# Side-chain changes in a nanobody against a Burkholderiales pilus assembly protein

The nanobody covered a surface of a Burkholderiales pilus assembly protein made of a short helical stretch, its flanking loops, a few strand residues and a loop from later in the chain. This surface mixed exposed hydrophobic side chains with charged groups and accessible backbone. Every structure and outcome described here came from computational prediction, and none was measured.

Target sequence: MLALISLTAMAVMRAAQGVDSVASGMRIQLQAQQAAELALRWCERQLLQPNPAVTVHEPPDTGAIWERFDAWSGSMVLAATVPVELLSGAALPAYLPQCLAERRVLPGGGEVVDVTARGFSQNYQPDGLGRTRLGAAAWSQSTVLLAPIEP

Starting nanobody: QVQLVESGGGLVQAGGSLRLACIASGRTFSRYTMAWFRQAPGKEREFVAAIGSLYGTTYYGESVKGRFTISRDNAKNTVYLQMNRLKPEDTAVYFCAAARLLSEYLDDPEEYAFWGQGTQVTVSS

Here is the predicted structure of the unmutated complex.
Amino acid sequence: MLALISLTAMAVMRAAQGVDSVASGMRIQLQAQQAAELALRWCERQLLQPNPAVTVHEPPDTGAIWERFDAWSGSMVLAATVPVELLSGAALPAYLPQCLAERRVLPGGGEVVDVTARGFSQNYQPDGLGRTRLGAAAWSQSTVLLAPIEP
Amino acid sequence: QVQLVESGGGLVQAGGSLRLACIASGRTFSRYTMAWFRQAPGKEREFVAAIGSLYGTTYYGESVKGRFTISRDNAKNTVYLQMNRLKPEDTAVYFCAAARLLSEYLDDPEEYAFWGQGTQVTVSS
């Protein structure tokens, strides 16, 4: 039996200076959140597959991987990107939505997978220090309870 | 909780080099992105460099790129800043900082939860 437990989404909206109106800012933030949800749902579906395209990582003793800046950004990145085939629109965005799956053992021995996703507006542009220069970014997170497939 | 103590500051002539160290006490040093900031009198704190906790990815402010090198030694709970080709404009109090978990804006002091007391670096002309 596979069950999905959806935790409260963590939404961090980082919009560039120079958003021209409240309506434009809301559209950009919604784009980013929708992209994060797309990545989250894609990753969750991958975890239900016999041969998943998403690696379930084992976090180190020192803390969860999703909390670390260079899991998501920089010259080396651990997070996976959503396949371009899942994106709608006329042009391929520069920054594809990302996700990261990592194992967690519950008290009592059960296992869950924490899935964290990051999504971007179409026009998203960060600087090299992570600051949003244009557009917006958003985060979403869920916890998946996976029943083992027969060994 | 992380407590941070800087060392290695001092007086140096322009063109010289200096190596700062920041020793962390407390558990789980290796989980934090670590950074150096600096503050000259009458100015706001300026981002100098950061180093990630997963791959050790390094990041630099534009004014120090190519001259400064950040590194970390998780076995010694220490982060270093090697400062080469120092200029009078590098004169400042240098602070070590540890990022909040899930930090995104490396150059924003509000993204950092723990700070050292600072060490003075003075570069004479």

Numbering is sequential along each chain and follows no antibody scheme. Target residues are labelled as such, and all others belong to the nanobody.

Of the three binding loops, CDR1 reached target Thr62 and Glu67, while CDR2 formed backbone hydrogen bonds with target Arg68 and Asp70. CDR3 stretched from target Trp66 and Trp139 to the loop around target Leu129. Each mutant was built on the running best, initially the starting nanobody, and compared with it.

## Ser30Ala and Gly52Ser

Ser30 in CDR1 grazed target Thr62 and Arg68, and Gly52 in CDR2 lay just within reach of target Asp70. The mutant scored far below the starting design and had no reliable pose. Position 52 may have lacked room for a side chain, though the lost Ser30 hydroxyl could also have mattered.

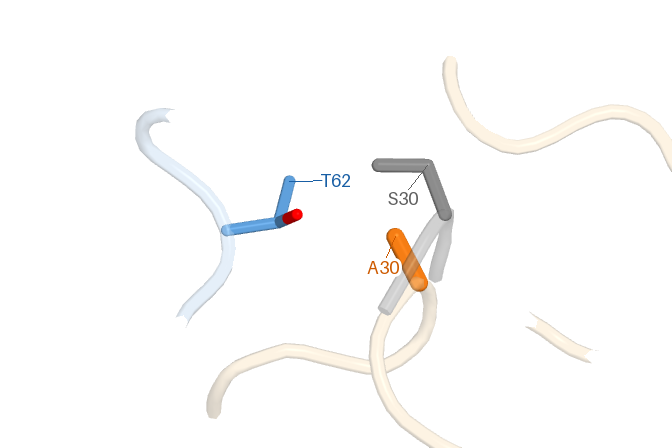
Ser30Ala beside target Thr62, with the old side chain gray, the new one orange and the target blue, as in all close-ups. Here and below, any dashes link polar atoms that lie close in one sampled model; the description keeps to bonds found in a majority of the models.

## Ser30Trp and Leu102Tyr

Ser30 sat at the rim, whereas Leu102 in CDR3 rested against target Met10, Trp66 and Trp139 and shared a backbone hydrogen bond with target Glu67. The pair was predicted to diminish binding greatly. No dependable complex emerged, and either larger ring could have crowded the interface.

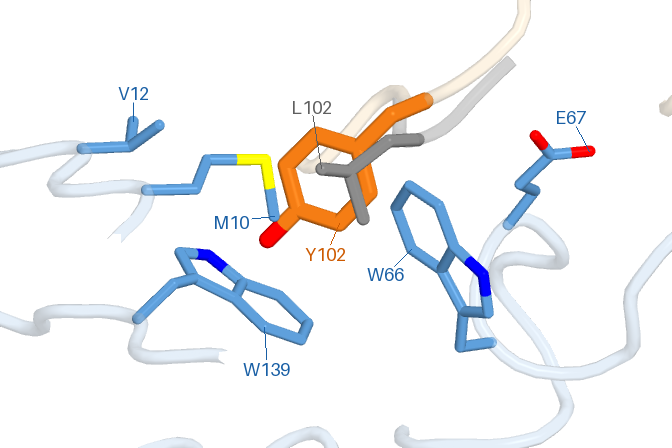
Leu102Tyr overlaid on the earlier pose, with target Met10, Val12, Trp66, Glu67 and Trp139.

## Leu102Phe

This mutation alone replaced the leucine lying against target Met10, Trp66 and Trp139. It was predicted to strengthen binding, and the mutant became the running best. Phe102 kept both tryptophan contacts, although the methionine contact and backbone hydrogen bond dropped away, as did packing of Leu101 against target Glu67 and Glu104 against target Trp139. A flat, nonpolar ring probably suited the two tryptophans better than a branched chain.

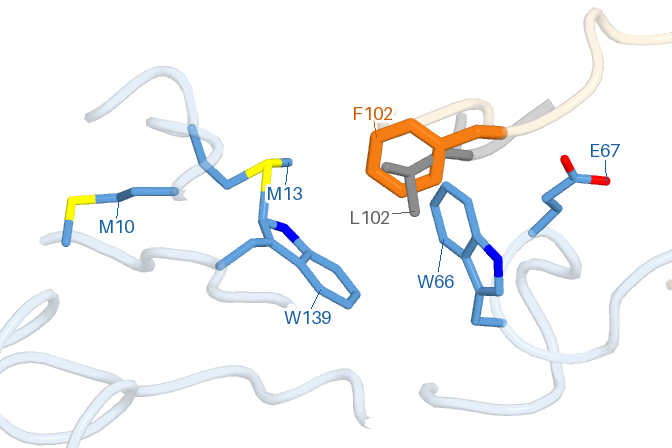
Leu102Phe with target Met10, Met13, Trp66, Glu67 and Trp139.

## Tyr59Trp and Leu101Pro

Tyr59 in CDR2 contacted target Phe69 and hydrogen-bonded to the backbone of target Ser73, while Leu101 in CDR3 brushed target Glu67. The mutant scored above the running best, and both mutations were carried forward.

Trp59 spread across target Phe69, Asp70 and Leu129, and Pro101 settled against target Glu67. Phe102 gained contact with target Val12 and recovered the backbone bond to target Glu67, while Glu104 reached target Phe69. The broader ring may have buried more surface and proline may have stiffened CDR3, but their contributions were not separated.

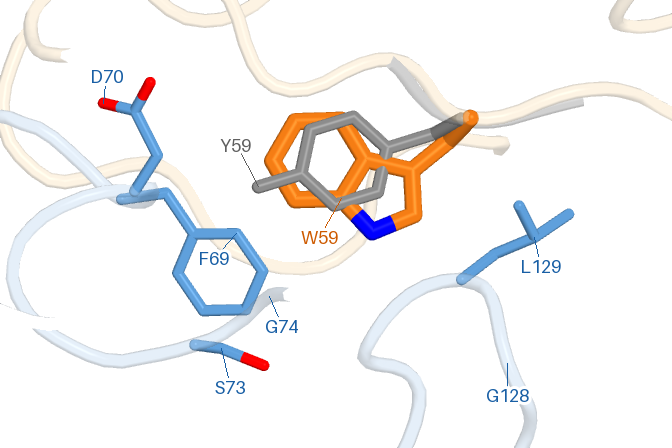
Tyr59Trp with target Phe69, Asp70, Ser73, Gly74, Gly128 and Leu129.

## Tyr105Thr, Leu106Arg and Asp107Lys

In CDR3, Tyr105 lay against target Arg14, Gly130 and Arg131 and hydrogen-bonded to target Thr132. Leu106 touched target Phe69 and Leu129, pairing backbones with the latter. Asp107 touched target Leu129 and formed a salt bridge with target Arg131, close to the like-charged target Asp127.

Predicted binding weakened sharply, with no credible pose. Two new positive charges near target Arg131 may have been unfavorable, as may the loss of nonpolar packing.

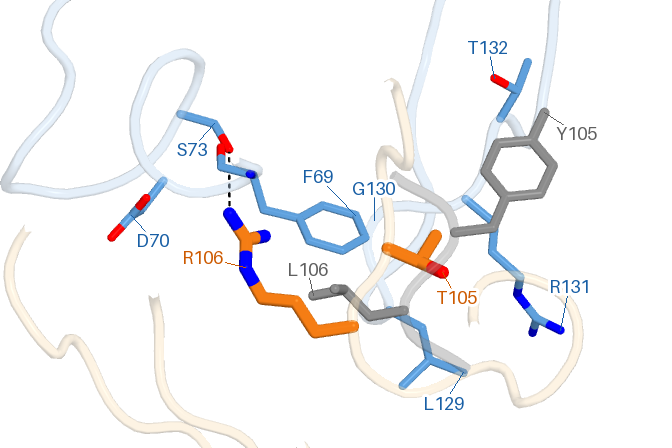
Tyr105Thr and Leu106Arg with target Phe69, Asp70, Ser73 and Leu129 through Thr132.

## Gly52Ala, Gly56Val and Asp107Glu

Both CDR2 glycines lay by target Asp70, Gly56 bonding to it through the backbone, and Asp107 paired with target Arg131. This mutant fell far below the running best and could not be placed reliably. Glutamate preserved the charge, so the glycine replacements seemed the likelier cause, perhaps by distorting a tight loop.

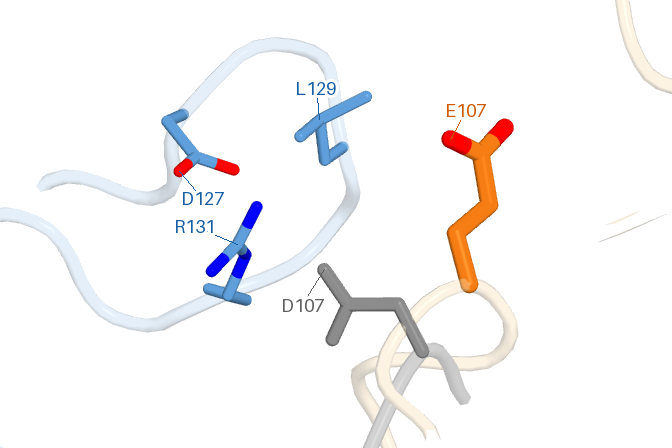
Asp107Glu with target Asp127, Leu129 and Arg131.

## Arg31Val and Trp59Leu

Arg31 in CDR1 touched target Thr62 and formed a salt bridge with target Glu67, while Trp59 covered target Phe69, Asp70 and Leu129. The mutations were predicted to weaken binding severely, leaving the pose uncertain. Valine could not supply the salt bridge and leucine offered less surface, so either might have been responsible.

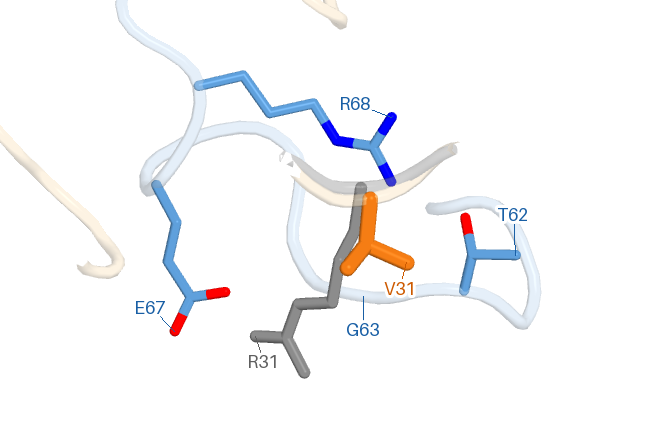
Arg31Val overlaid on the earlier pose, with target Thr62, Gly63, Glu67 and Arg68.

## Thr57Ser, Trp59Tyr and Leu106Arg

Thr57 in CDR2 touched target Asp70 and made a backbone hydrogen bond to it. Trp59 and Leu106 both leaned on target Phe69 and Leu129. The combination scored far below the running best, without a trustworthy pose. Earlier designs had accommodated Tyr59, so placing a charged Arg106 on the hydrophobic patch was a plausible cause, though it was not isolated.

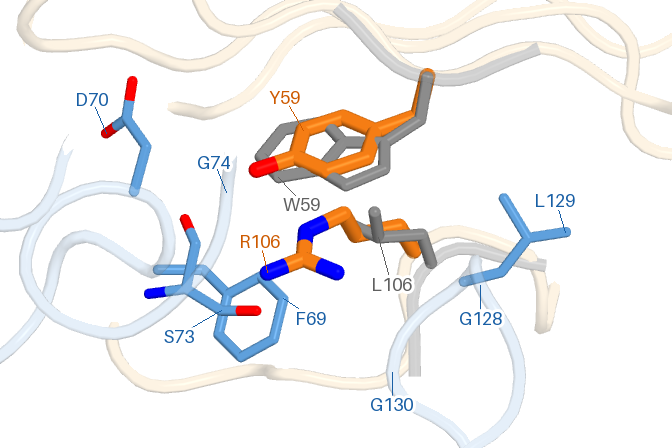
Trp59Tyr and Leu106Arg overlaid on the earlier pose, with target residues including Phe69, Asp70, Ser73 and Leu129.

## Phe102Tyr and Tyr105Trp

Phe102 nestled among target Met10, Val12, Trp66 and Trp139, and Tyr105 contacted target Arg14 and Gly130 through Thr132. Together the mutations were predicted to diminish binding, and neither was kept.

Tyr102 retained only target Trp66 and lost the backbone bond to target Glu67. Trp105 still touched target Arg14 and Arg131, but hydrogen-bonded to the backbone of target Gly130 in place of target Thr132. Glu104 lost its salt bridge to target Arg14 and its contact with target Phe69. The added hydroxyl at 102 may have fitted poorly in a nonpolar site, although the bulkier Trp105 could also have shifted the loop.

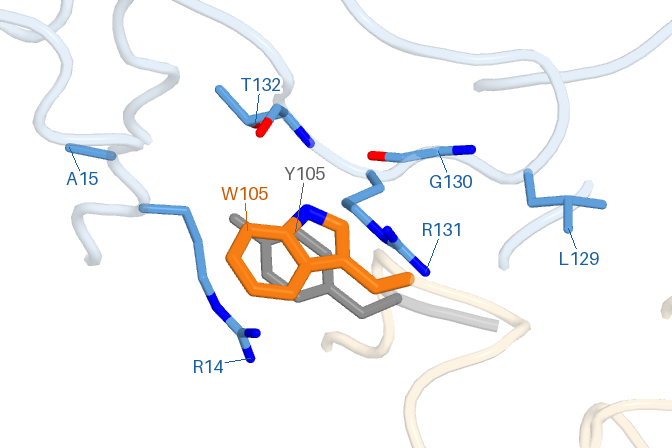
Tyr105Trp with target Arg14, Ala15 and Leu129 through Thr132.

## Ser53Arg and Tyr55Phe

In CDR2, Ser53 made backbone hydrogen bonds with target Arg68 and Asp70. Tyr55 also bonded to target Asp70 and rested on target Met76 and Val77. A large drop in predicted binding followed, and no pose was convincing. Phenylalanine removed only a hydroxyl, which made the long, positive Arg53 near target Arg68 the stronger suspect.

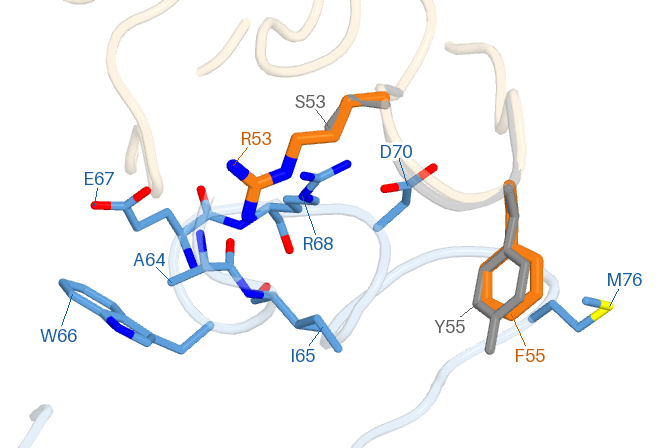
Tyr55Phe and Ser53Arg overlaid on the earlier pose, with target Ala64 through Arg68, Asp70 and Met76.

## Gly52Asp

Gly52 had only marginal contact with target Asp70. This single mutation scored far below the running best and left the complex unresolved. Charge repulsion was possible, but serine and alanine here had also appeared in much poorer mutants, suggesting a need for glycine's small size or backbone freedom.

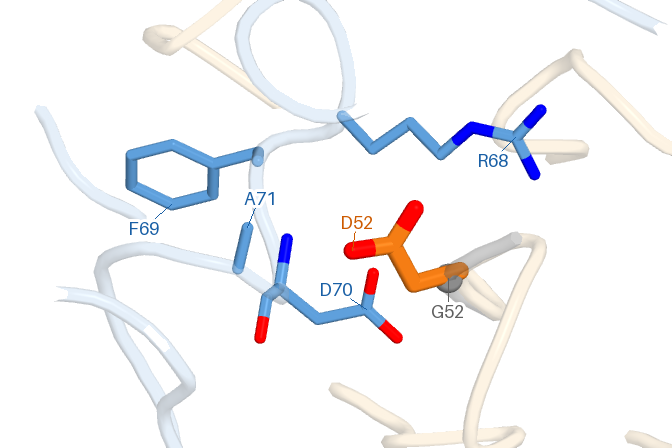
Gly52Asp overlaid on the earlier pose, with target Arg68, Phe69, Asp70 and Ala71.

## Ser53His and Leu54Met

Next to Ser53 and its backbone bonds, Leu54 fitted among target Arg68, Asp70, Ala71 and Leu78. The mutant was predicted to bind much more weakly and had no settled pose. Histidine may have crowded the loop, or flexible methionine may have filled the leucine's space less well.

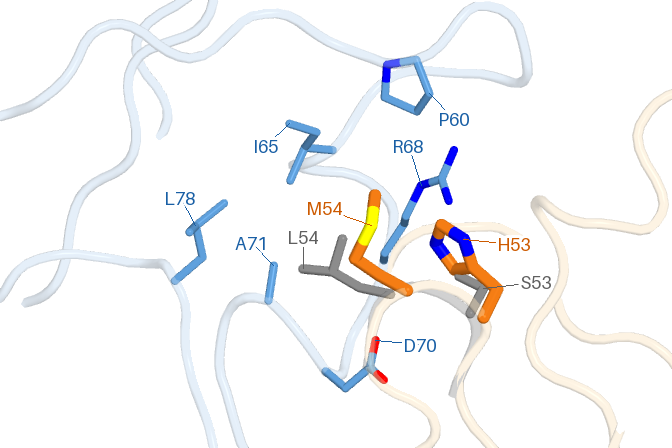
Leu54Met and Ser53His overlaid on the earlier pose, with target Pro60, Ile65, Arg68, Asp70, Ala71 and Leu78.

## Leu54Arg

Here only Leu54 changed, in its niche between target Arg68, Asp70, Ala71 and Leu78. Arginine was predicted to diminish binding drastically. There was no reliable structure to inspect, but a positive charge probably suited neither the nonpolar neighbors nor target Arg68.

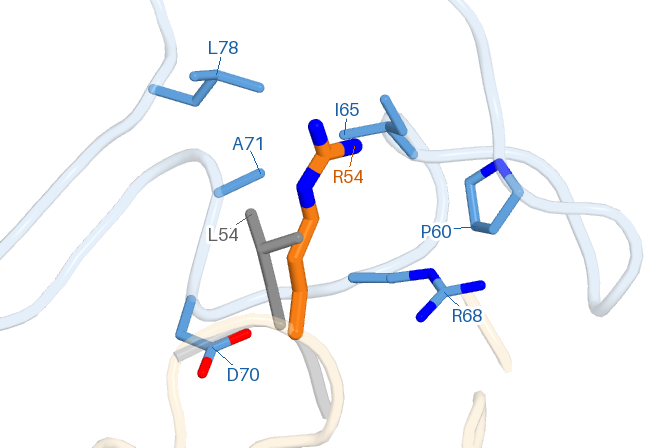
Leu54Arg overlaid on the earlier pose, with target Pro60, Ile65, Arg68, Asp70, Ala71 and Leu78.

## Gly56Asn, Glu104Val and Leu106Phe

Gly56 bonded to target Asp70, and Leu106 contacted target Phe69 and Leu129. Glu104 in CDR3 touched target Phe69, formed a salt bridge with target Arg14 and hydrogen-bonded to target Trp139. The mutant scored far below the running best, its placement uncertain. Valine could make neither of the glutamate's polar interactions, though extra bulk at 56 or 106 might have been equally costly.

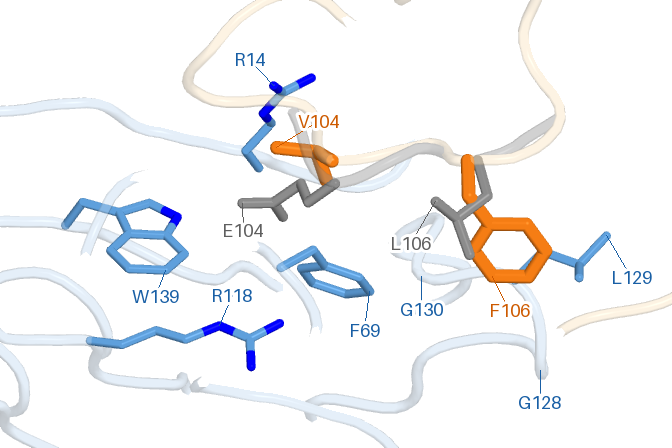
Glu104Val and Leu106Phe overlaid on the earlier pose, with target residues including Arg14, Phe69, Leu129 and Trp139.

## Thr57Lys, Glu104Gln and Tyr105Trp

Thr57 sat against target Asp70, while Glu104 and Tyr105 both met target Arg14. These mutations were predicted to weaken binding greatly and yielded no dependable pose. Trp105 had been compatible with a pose before, pointing tentatively to the neutralized Glu104 or the long Lys57.

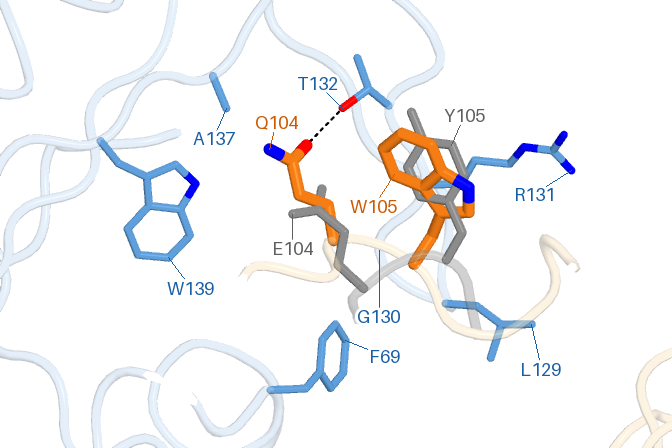
Glu104Gln and Tyr105Trp with target Phe69, Leu129 through Thr132, Ala137 and Trp139.

## Ser53Gln, Glu104Asp and Leu106Asn

Ser53 bonded to target Arg68 and Asp70, Glu104 linked target Arg14 and Trp139, and Leu106 covered target Phe69 and Leu129. The mutant landed far below the running best, with no clear binding arrangement. Added bulk at 53, shorter reach at 104 and polarity at 106 were all possible causes.

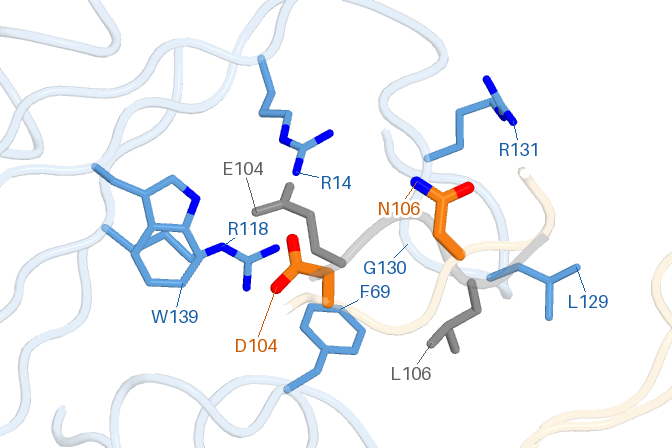
Glu104Asp and Leu106Asn overlaid on the earlier pose, with target residues including Arg14, Phe69, Leu129 and Trp139.

## Arg27Phe, Tyr55Val and Asp107Ala

Arg27 in CDR1 had no lasting target contact. Tyr55 lay on target Met76 and Val77, and Asp107 sat near both target Arg131 and Asp127. The trio was predicted to boost binding, and the mutant became the running best.

Phe27 made no steady contact either. Val55 kept the backbone bond to target Asp70 and now packed against that residue, while Ala107 gave up the salt bridge and only skimmed target Leu129. Leu54 gained target Pro60 and Ile65, and Tyr105 exchanged target Arg14 for target Leu129. Thr57 stopped packing against target Asp70, and Glu104 against target Phe69.

Valine may have let Leu54 seat more deeply, and alanine may have relieved repulsion from target Asp127. No single mutation could be credited, and the contacts explained no role for Phe27.

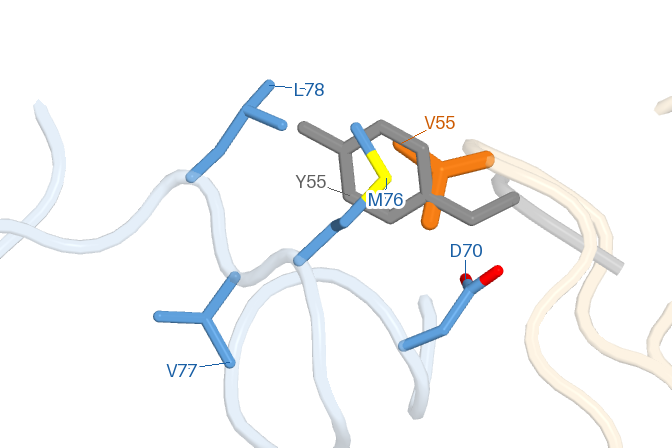
Tyr55Val with target Asp70, Met76, Val77 and Leu78.

## Thr33Leu, Val55Tyr and Trp59Tyr

Thr33 in CDR1 scarcely reached target Phe69, Val55 touched target Asp70, and Trp59 spanned target Phe69, Asp70, Ser73 and Leu129. The mutant scored below the running best and was set aside.

Leu33 packed against target Phe69, and Tyr55 reached target Met76 through Leu78. Tyr59 held only target Phe69 and a hydrogen bond to the backbone of target Ser73. Thr57 and Phe102 added packing, but Leu54 lost target Pro60 and Ile65, and Ser30 lost a hydrogen bond to target Asp61. These losses may have outweighed the gains, consistent with a smaller residue at 55 helping Leu54 to seat.

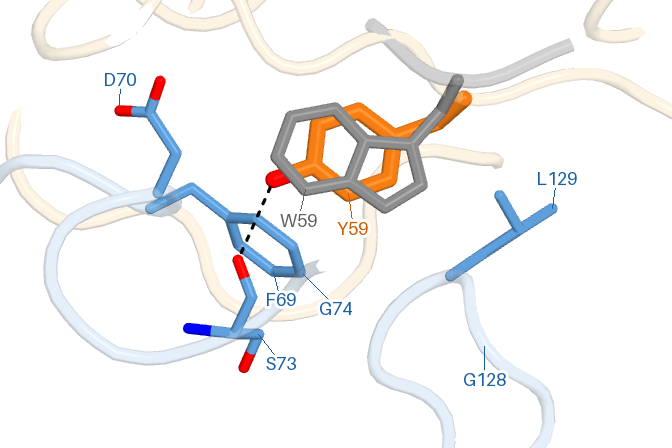
Trp59Tyr with target Phe69, Asp70, Ser73, Gly74, Gly128 and Leu129.

## The resulting design and the target's preferences

The best design overall carried Arg27Phe, Tyr55Val, Tyr59Trp, Leu101Pro, Leu102Phe and Asp107Ala. It scored far above the start, and its interface was predicted with confidence.

Final nanobody: QVQLVESGGGLVQAGGSLRLACIASGFTFSRYTMAWFRQAPGKEREFVAAIGSLVGTTWYGESVKGRFTISRDNAKNTVYLQMNRLKPEDTAVYFCAAARPFSEYLADPEEYAFWGQGTQVTVSS

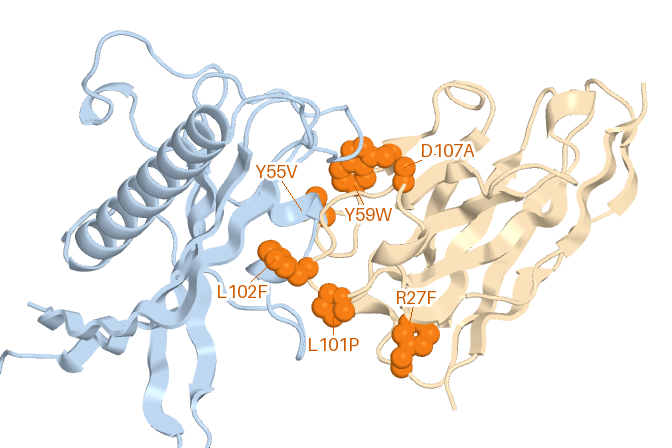
The final complex, with the target pale blue, the nanobody pale orange and side chains that differ from the start as orange spheres.

The predictions favored nonpolar side chains at three sites. Phe102, the only gain traced to a single mutation, met target Val12, Trp66 and Trp139. Trp59 and Leu106 covered target Phe69 and Leu129, with Tyr105 and framework Phe47 also touching that leucine. Leu54 filled the niche lined by target Pro60, Ile65, Ala71 and Leu78.

Around these sites, they favored complementary charges, with Arg31 facing target Glu67, and Glu104 and Glu111 facing target Arg14. They also favored a compact CDR2 that kept Gly52, Ser53 and Gly56 and offered its backbone to target Arg68 and Asp70. Val55, Pro101 and Ala107 were supported only in combination with other mutations.

The clearest changes for a design to avoid, on these predictions, were aspartate at 52 and arginine at 54. Evidence from combined mutations also counted against other side chains at 52 or 56, bulk at 53, tyrosine at 102, replacement of Glu104, and polar or charged residues at 106.